Client: The target is a periplasmic or secreted lipoprotein from Pelotomaculum.

Target sequence: MGVTFTFEDIREICRRLGLSVRKSRNNYVLEGTDSEGNFLRVSVHWKADGRNLAKGTVSQIAKDLGFKDVADMRGFLQNKKRKR

Starting minibinder: DRLDEALDELFHAIRDLQKKGPKAARAGRALQRALQEFDRAPGNPTPERGRALERRFQRTLRQLSPADRRRVERAFRRFLRELEREARQ

Backbone model:
């Protein structure tokens, strides 16, 4: 079954991972350090209006942030004690 | 936004370069810093800033084998094309 995320979900995930979220022209950019200590930049095309992000966008974000898949990222979000 | 996508791809190529050995890792960190400075500068990026960045990239990439630098060079050329496209609008 499909797993959905809003912008606020991604913002919370970034906050817990220590990543910043900044606005850049027509996008938001998630950036900081990945689990290997390397710089990470992920741009997100979306409007901050509460709608769910596109499935392909969520999948790409999960991969870029180092999650196994979208379900792994959902589990991270739902378990507030989980560190990575 | 095509410019941001080109930037994402270029950062990814630089990150992958950093995994190819100690020399490539040092080069990649230098390229990463230069690209971050470009990406975070206030105002809209200009073709002049892109060409200045290109000169810095070429100096650093020249130190690496063609195989090690190939992906980064390709991503950088795409980034420059998107930057020039934005400047025409």
């Amino acid at each position: 079954m499909g797993v959905t995320f809003t912008f606020e979900d991604i913002r919370e995930i970034c906050r817990r991972l220590g990543l910043s979220v900044r606005k850049s022209r027509n996008n938001y950019v998630l950036e900081g350090t990945d689990s290997e200590g390397n710089f990470l930049r992920v741009s997100v095309h979306w409007k901050a209006d509460g709608r769910n992000l596109a499935k392909g966008t969520v999948s790409q974000i999960a991969k870029d942030l180092g999650f196994k898949d979208v379900a792994d990222m959902r589990g991270f979000l739902q378990n507030k004690k989980r560190k990575r | 936004d095509r410019l941001d996508e080109a930037l994402d791809e270029l950062f990814h190529a630089i990150r992958d370069l950093q995994k190819k050995g100690p020399k490539a890792a040092r080069a990649g960190r230098a390229l990463q810093r230069a690209l971050q400075e470009f990406d975070r500068a206030p105002g809209n990026p200009t073709p002049e800033r892109g060409r200045a960045l290109e000169r810095r990239f070429q100096r650093t990439l020249r130190q690496l084998s063609p195989a090690d630098r190939r992906r980064v060079e390709r991503a950088f050329r795409r980034f420059l094309r998107e930057l020039e496209r934005e400047a025409r609008q």

Consultant: Every structure and change in binding here is predicted, not measured.

Client: Take E to P at position 5 and L to P at position 7 of the binder: enhancing, neutral or detrimental?

Consultant: Highly detrimental, by prediction. In helix 1, E5 grazes target H45 and L7 rests against target R41. The mutant cannot be placed reliably, probably because prolines disrupt the helical backbone.

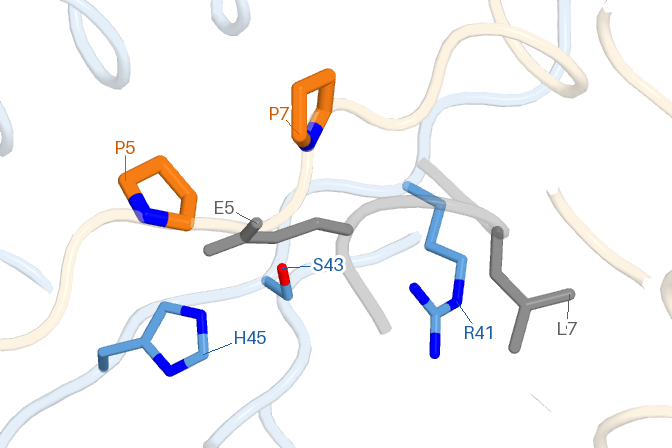
Prolines at positions 5 and 7, overlaid on the baseline pose, with old side chains gray, new ones orange and target R41, S43 and H45 blue. Dashes in these pictures mark polar contacts in a single prediction; a bond that most other predictions lack is treated as absent in the text.

Client: How would you sort F to A at position 11 with Q to Y at position 18: stronger, weaker or no change?

Consultant: No real change is predicted, so the baseline stays. On helix 1, A11 still touches target F39 and R41, and Y18 meets target N38 more fully. Binder L35 also reaches target F39, perhaps offsetting the lost ring.

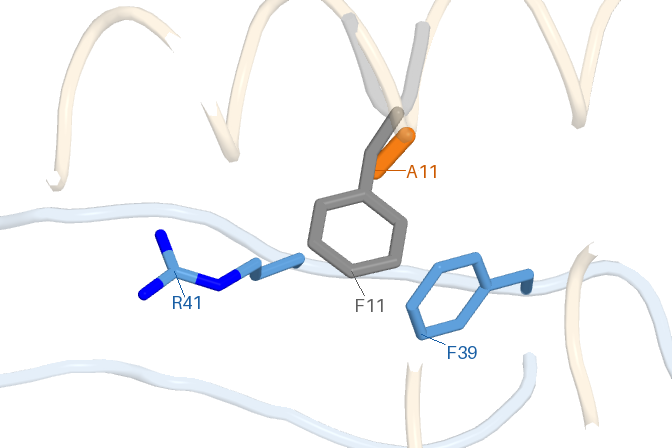
F to A at position 11, beside target F39 and R41.

Client: Is R to H at position 15 with Q to I at position 32 tighter or looser?

Consultant: Neither; computed affinity roughly matches the baseline, which stays. H15 trades a salt bridge with target D34 for a hydrogen bond to the target's F39 backbone. On helix 2, I32 touches F39 as Q32 does. Gains and losses elsewhere may cancel.

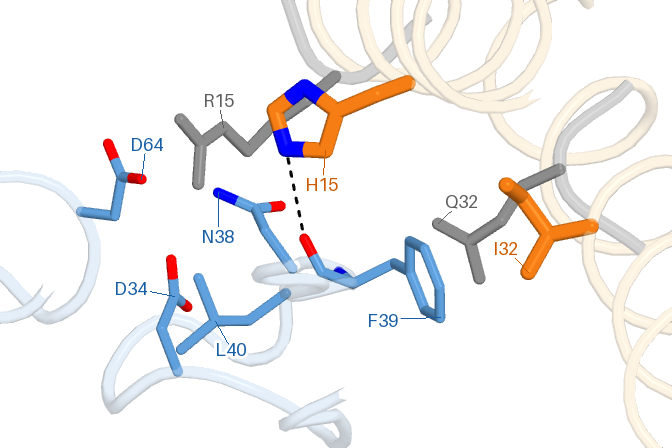
R to H at position 15 and Q to I at position 32, near target D34, N38 and F39.

Client: Would D to S at position 4 with L to F at position 7 make a stronger or weaker candidate?

Consultant: Weaker, the predictions suggest, with no dependable placement. Binder D4 forms salt bridges with target R25 and R41 and hydrogen-bonds to target N27. Serine lacks that charge, and F7 may crowd R41.

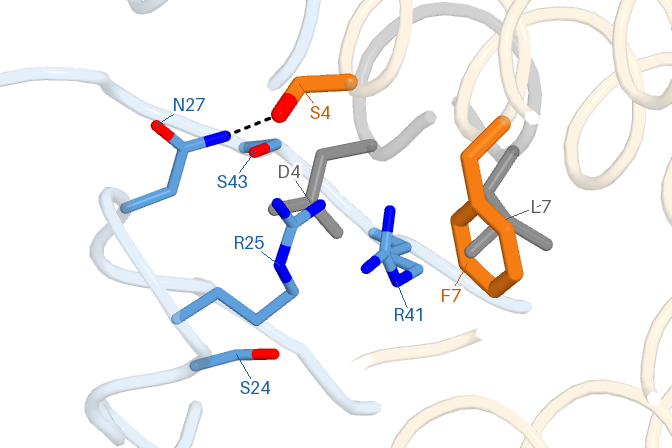
D to S at position 4 and L to F at position 7, near target R25, N27 and R41.

Client: Classify F to L at position 11, Q to M at position 32 and Q to N at position 36.

Consultant: Strongly detrimental to predicted binding. All three original residues lie against target F39, and F11 also meets target R41. Reshaping them together may spoil that fit, though the mutant's position is uncertain.

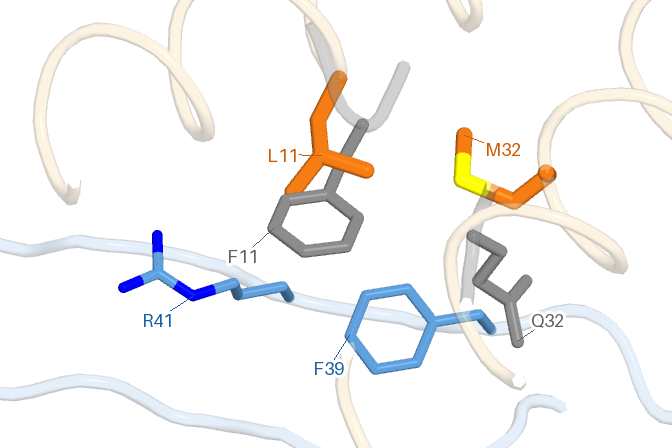
F to L at position 11 and Q to M at position 32, beside target F39 and R41.

Client: Which bin takes D to E at position 39 with V to A at position 72?

Consultant: Weaker binder, as modelled, without a trustworthy pose. On helix 2, D39 pairs with target R22 and R41; glutamate keeps the charge but may reach too far. V72, on helix 4, has no lasting target contact, but shrinking it could affect the fold.

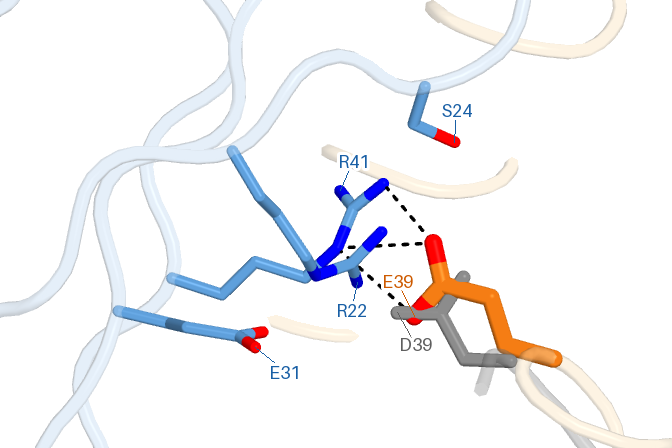
D to E at position 39, near target R22, E31 and R41.

Client: Tighter or looser with P to E at position 45 and E to W at position 86?

Consultant: Tighter, by prediction, and this becomes the baseline. Loop residue P45 only brushes target R25, whereas E45 forms a salt bridge with it. On helix 4, W86 adds a contact with the same arginine. Acids and aromatic rings both suit arginine, so either edit could be responsible.

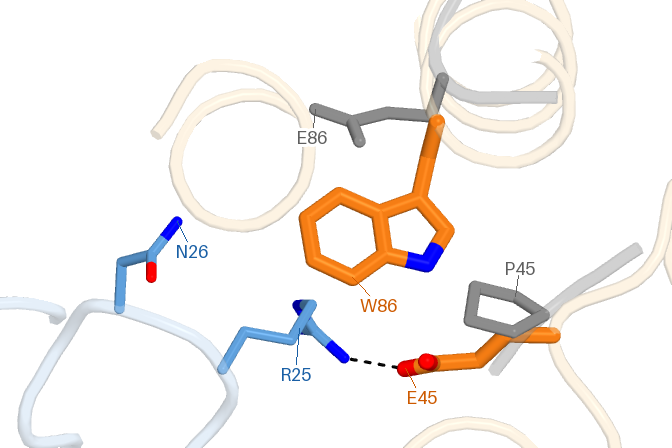
P to E at position 45 and E to W at position 86, near target R25 and N26.

Client: Is D to Y at position 1 with D to T at position 4 a stronger or weaker candidate?

Consultant: Much weaker, it seems from the prediction, and its placement is unresolved. Terminal D1 only skims target R25, N26 and N27, while D4 pairs with target R25 and R41. Removing two acids beside these arginines plausibly costs attraction.

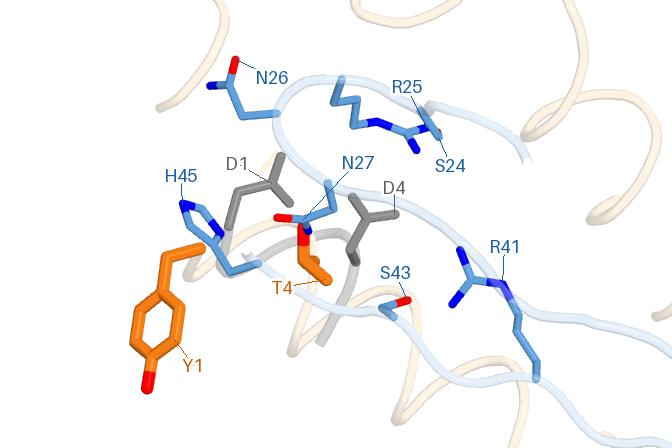
D to Y at position 1 and D to T at position 4, near target R25, N27 and R41.

Client: How do you classify P to E at position 22, Q to F at position 32 and W to E at position 86?

Consultant: Enhancing, as computed; all three carry forward. Q32 touches only target F39, but the F32 ring spans target F39, L40 and R41. E22, on helix 2, makes no stable target contact, and position 86 lets go of target R25. Binder R15 and Q18 gain hydrogen bonds to the F39 backbone, while D4 loses R41. The broader packing is a plausible but unisolated cause.

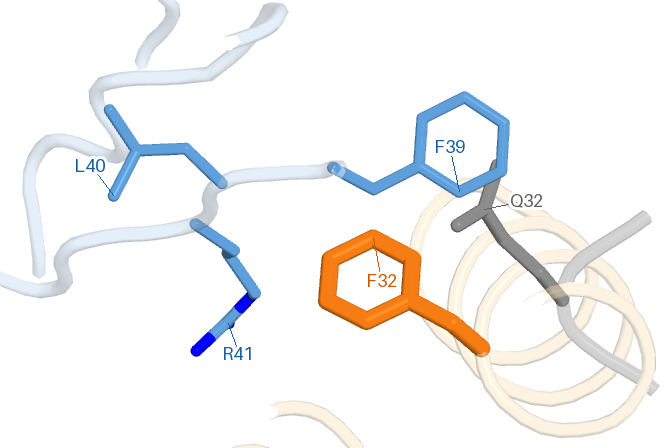
Q to F at position 32, beside target F39, L40 and R41.

Client: Sort D to E at position 4 with F to D at position 11.

Consultant: A far weaker binder is expected, with no convincing pose. Lengthening D4 may disturb its salt bridge to target R25. D11 removes the ring lying against target R41, and charge may be no substitute there.

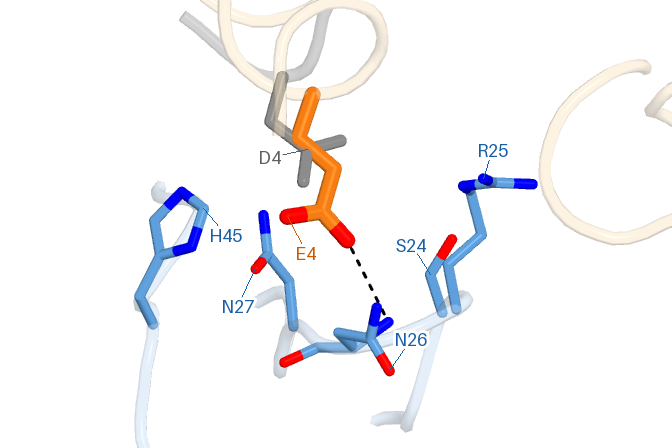
D to E at position 4, near target R25 and N27.

Client: Is R to K at position 29 with F to Q at position 32 tighter or looser?

Consultant: Looser, as modelled, and the pose shifts. On helix 2, K29 loses R29's contact with target F39. Q32 touches F39 and hydrogen-bonds to its backbone, but gives up target L40 and R41. Binder D4 regains R41, while R15 and Q18 lose their bonds to F39. This fits a useful ring at position 32, though K29 may contribute.

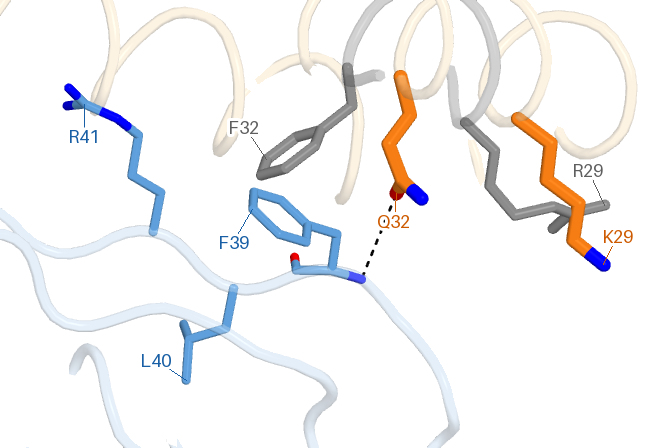
R to K at position 29 and F to Q at position 32, beside target F39, L40 and R41.

Client: Would H to Q at position 12 with G to P at position 21 be stronger or weaker?

Consultant: Stronger, the predictions suggest, making it the baseline. Neither position holds a target contact before or after, and binder R15 loses its bond to the target's F39 backbone, so contacts don't explain the gain. Proline might stiffen the loop after helix 1.

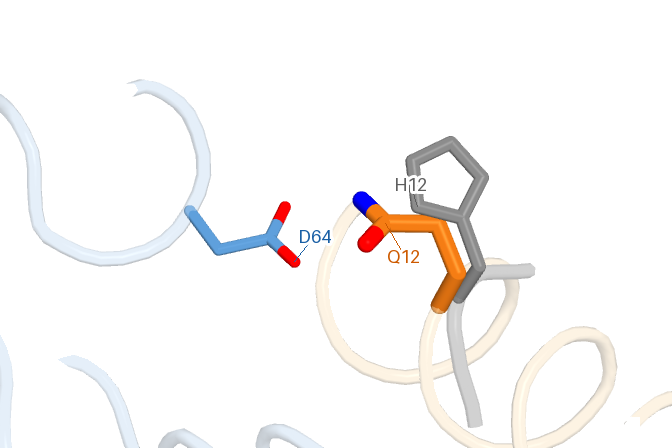
H to Q at position 12, with target D64.

Client: Is L to M at position 7 with F to Q at position 32 enhancing, neutral or detrimental?

Consultant: Severely detrimental, by prediction, leaving the bound arrangement unclear. L7 and F32 both lean on target R41, and F32 also covers target F39 and L40. Two flexible replacements may support that patch poorly.

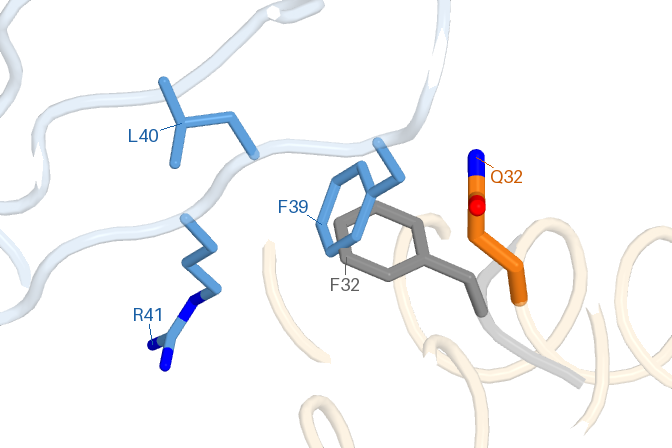
F to Q at position 32, near target F39, L40 and R41.

Client: Where do you sort F to W at position 11 with Q to Y at position 12?

Consultant: Much weaker binder, as computed. W11 still meets target R41, and Y12, like Q12, has no lasting target contact. Nearby binder R15, however, loses its salt bridge to target D34 and its contacts with target L40 and the D64 backbone. The larger rings may displace it.

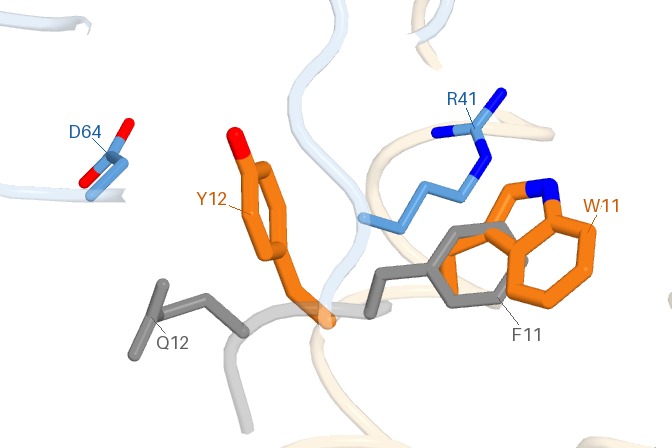
F to W at position 11 and Q to Y at position 12, with target R41 and D64.

Client: Tighter or looser with I to F at position 14 and N to K at position 44?

Consultant: Tighter is the prediction, and both join the baseline. Position 14, in helix 1, and position 44, in a loop, make no persistent target contact either way, so contacts leave this unexplained.

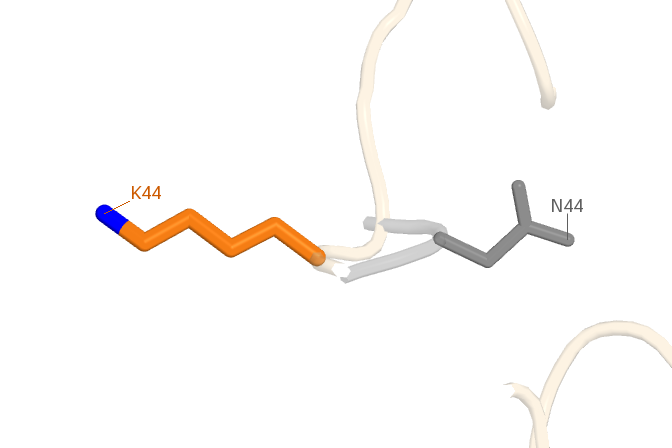
N to K at position 44, with no target residue close enough to draw.

Client: Would A to M at position 34 with A to R at position 67 be stronger or weaker?

Consultant: Neither; predicted binding seems equivalent, so the baseline stays. These sites, on helices 2 and 4, do not steadily engage the target before or after.

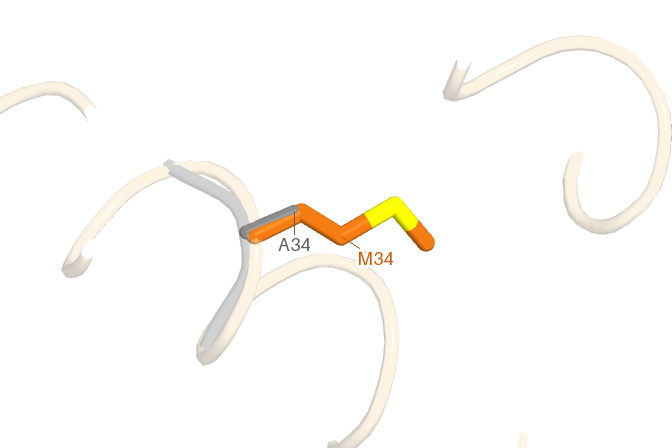
A to M at position 34, with no target residue close enough to draw.

Client: Which design comes out best overall?

Consultant: The one carrying Q12, F14, P21, E22, F32, K44 and E45. It is predicted to bind far better than the start, with a confidently modelled interface.

Final sequence: DRLDEALDELFQAFRDLQKKPEKAARAGRALFRALQEFDRAPGKETPERGRALERRFQRTLRQLSPADRRRVERAFRRFLRELEREARQ

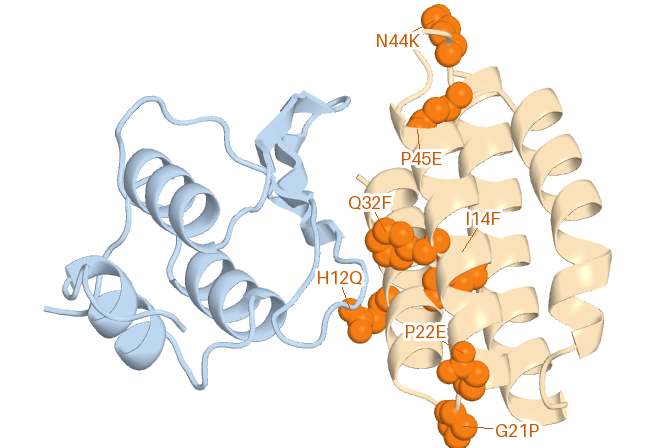
The final complex, with the target pale blue, the binder pale orange and side chains that differ from the start as orange spheres.

Client: What does this target want from a binder?

Consultant: The predictions favor acids facing its arginines: binder D4 at target R25, D8 at target R41, and D39 between target R22 and R41. Binder E45 may help near R25. Binder R15 and R40 pair with target D34 and E31, though histidine at position 15 is tolerated in one mutant.

They also favor an aromatic ring at binder position 32 across target F39, L40 and R41, with binder Q18, R29 and R33 around F39. Phenylalanine suits position 11 against target R41, although alanine is tolerated alongside Y18.

They argue against prolines early in helix 1, replacing binder D4 or L7, lengthening binder D39, returning position 32 to glutamine, an acid at position 11, or extra bulk at positions 11 and 12. Each warning comes from combined edits, so individual blame remains an inference.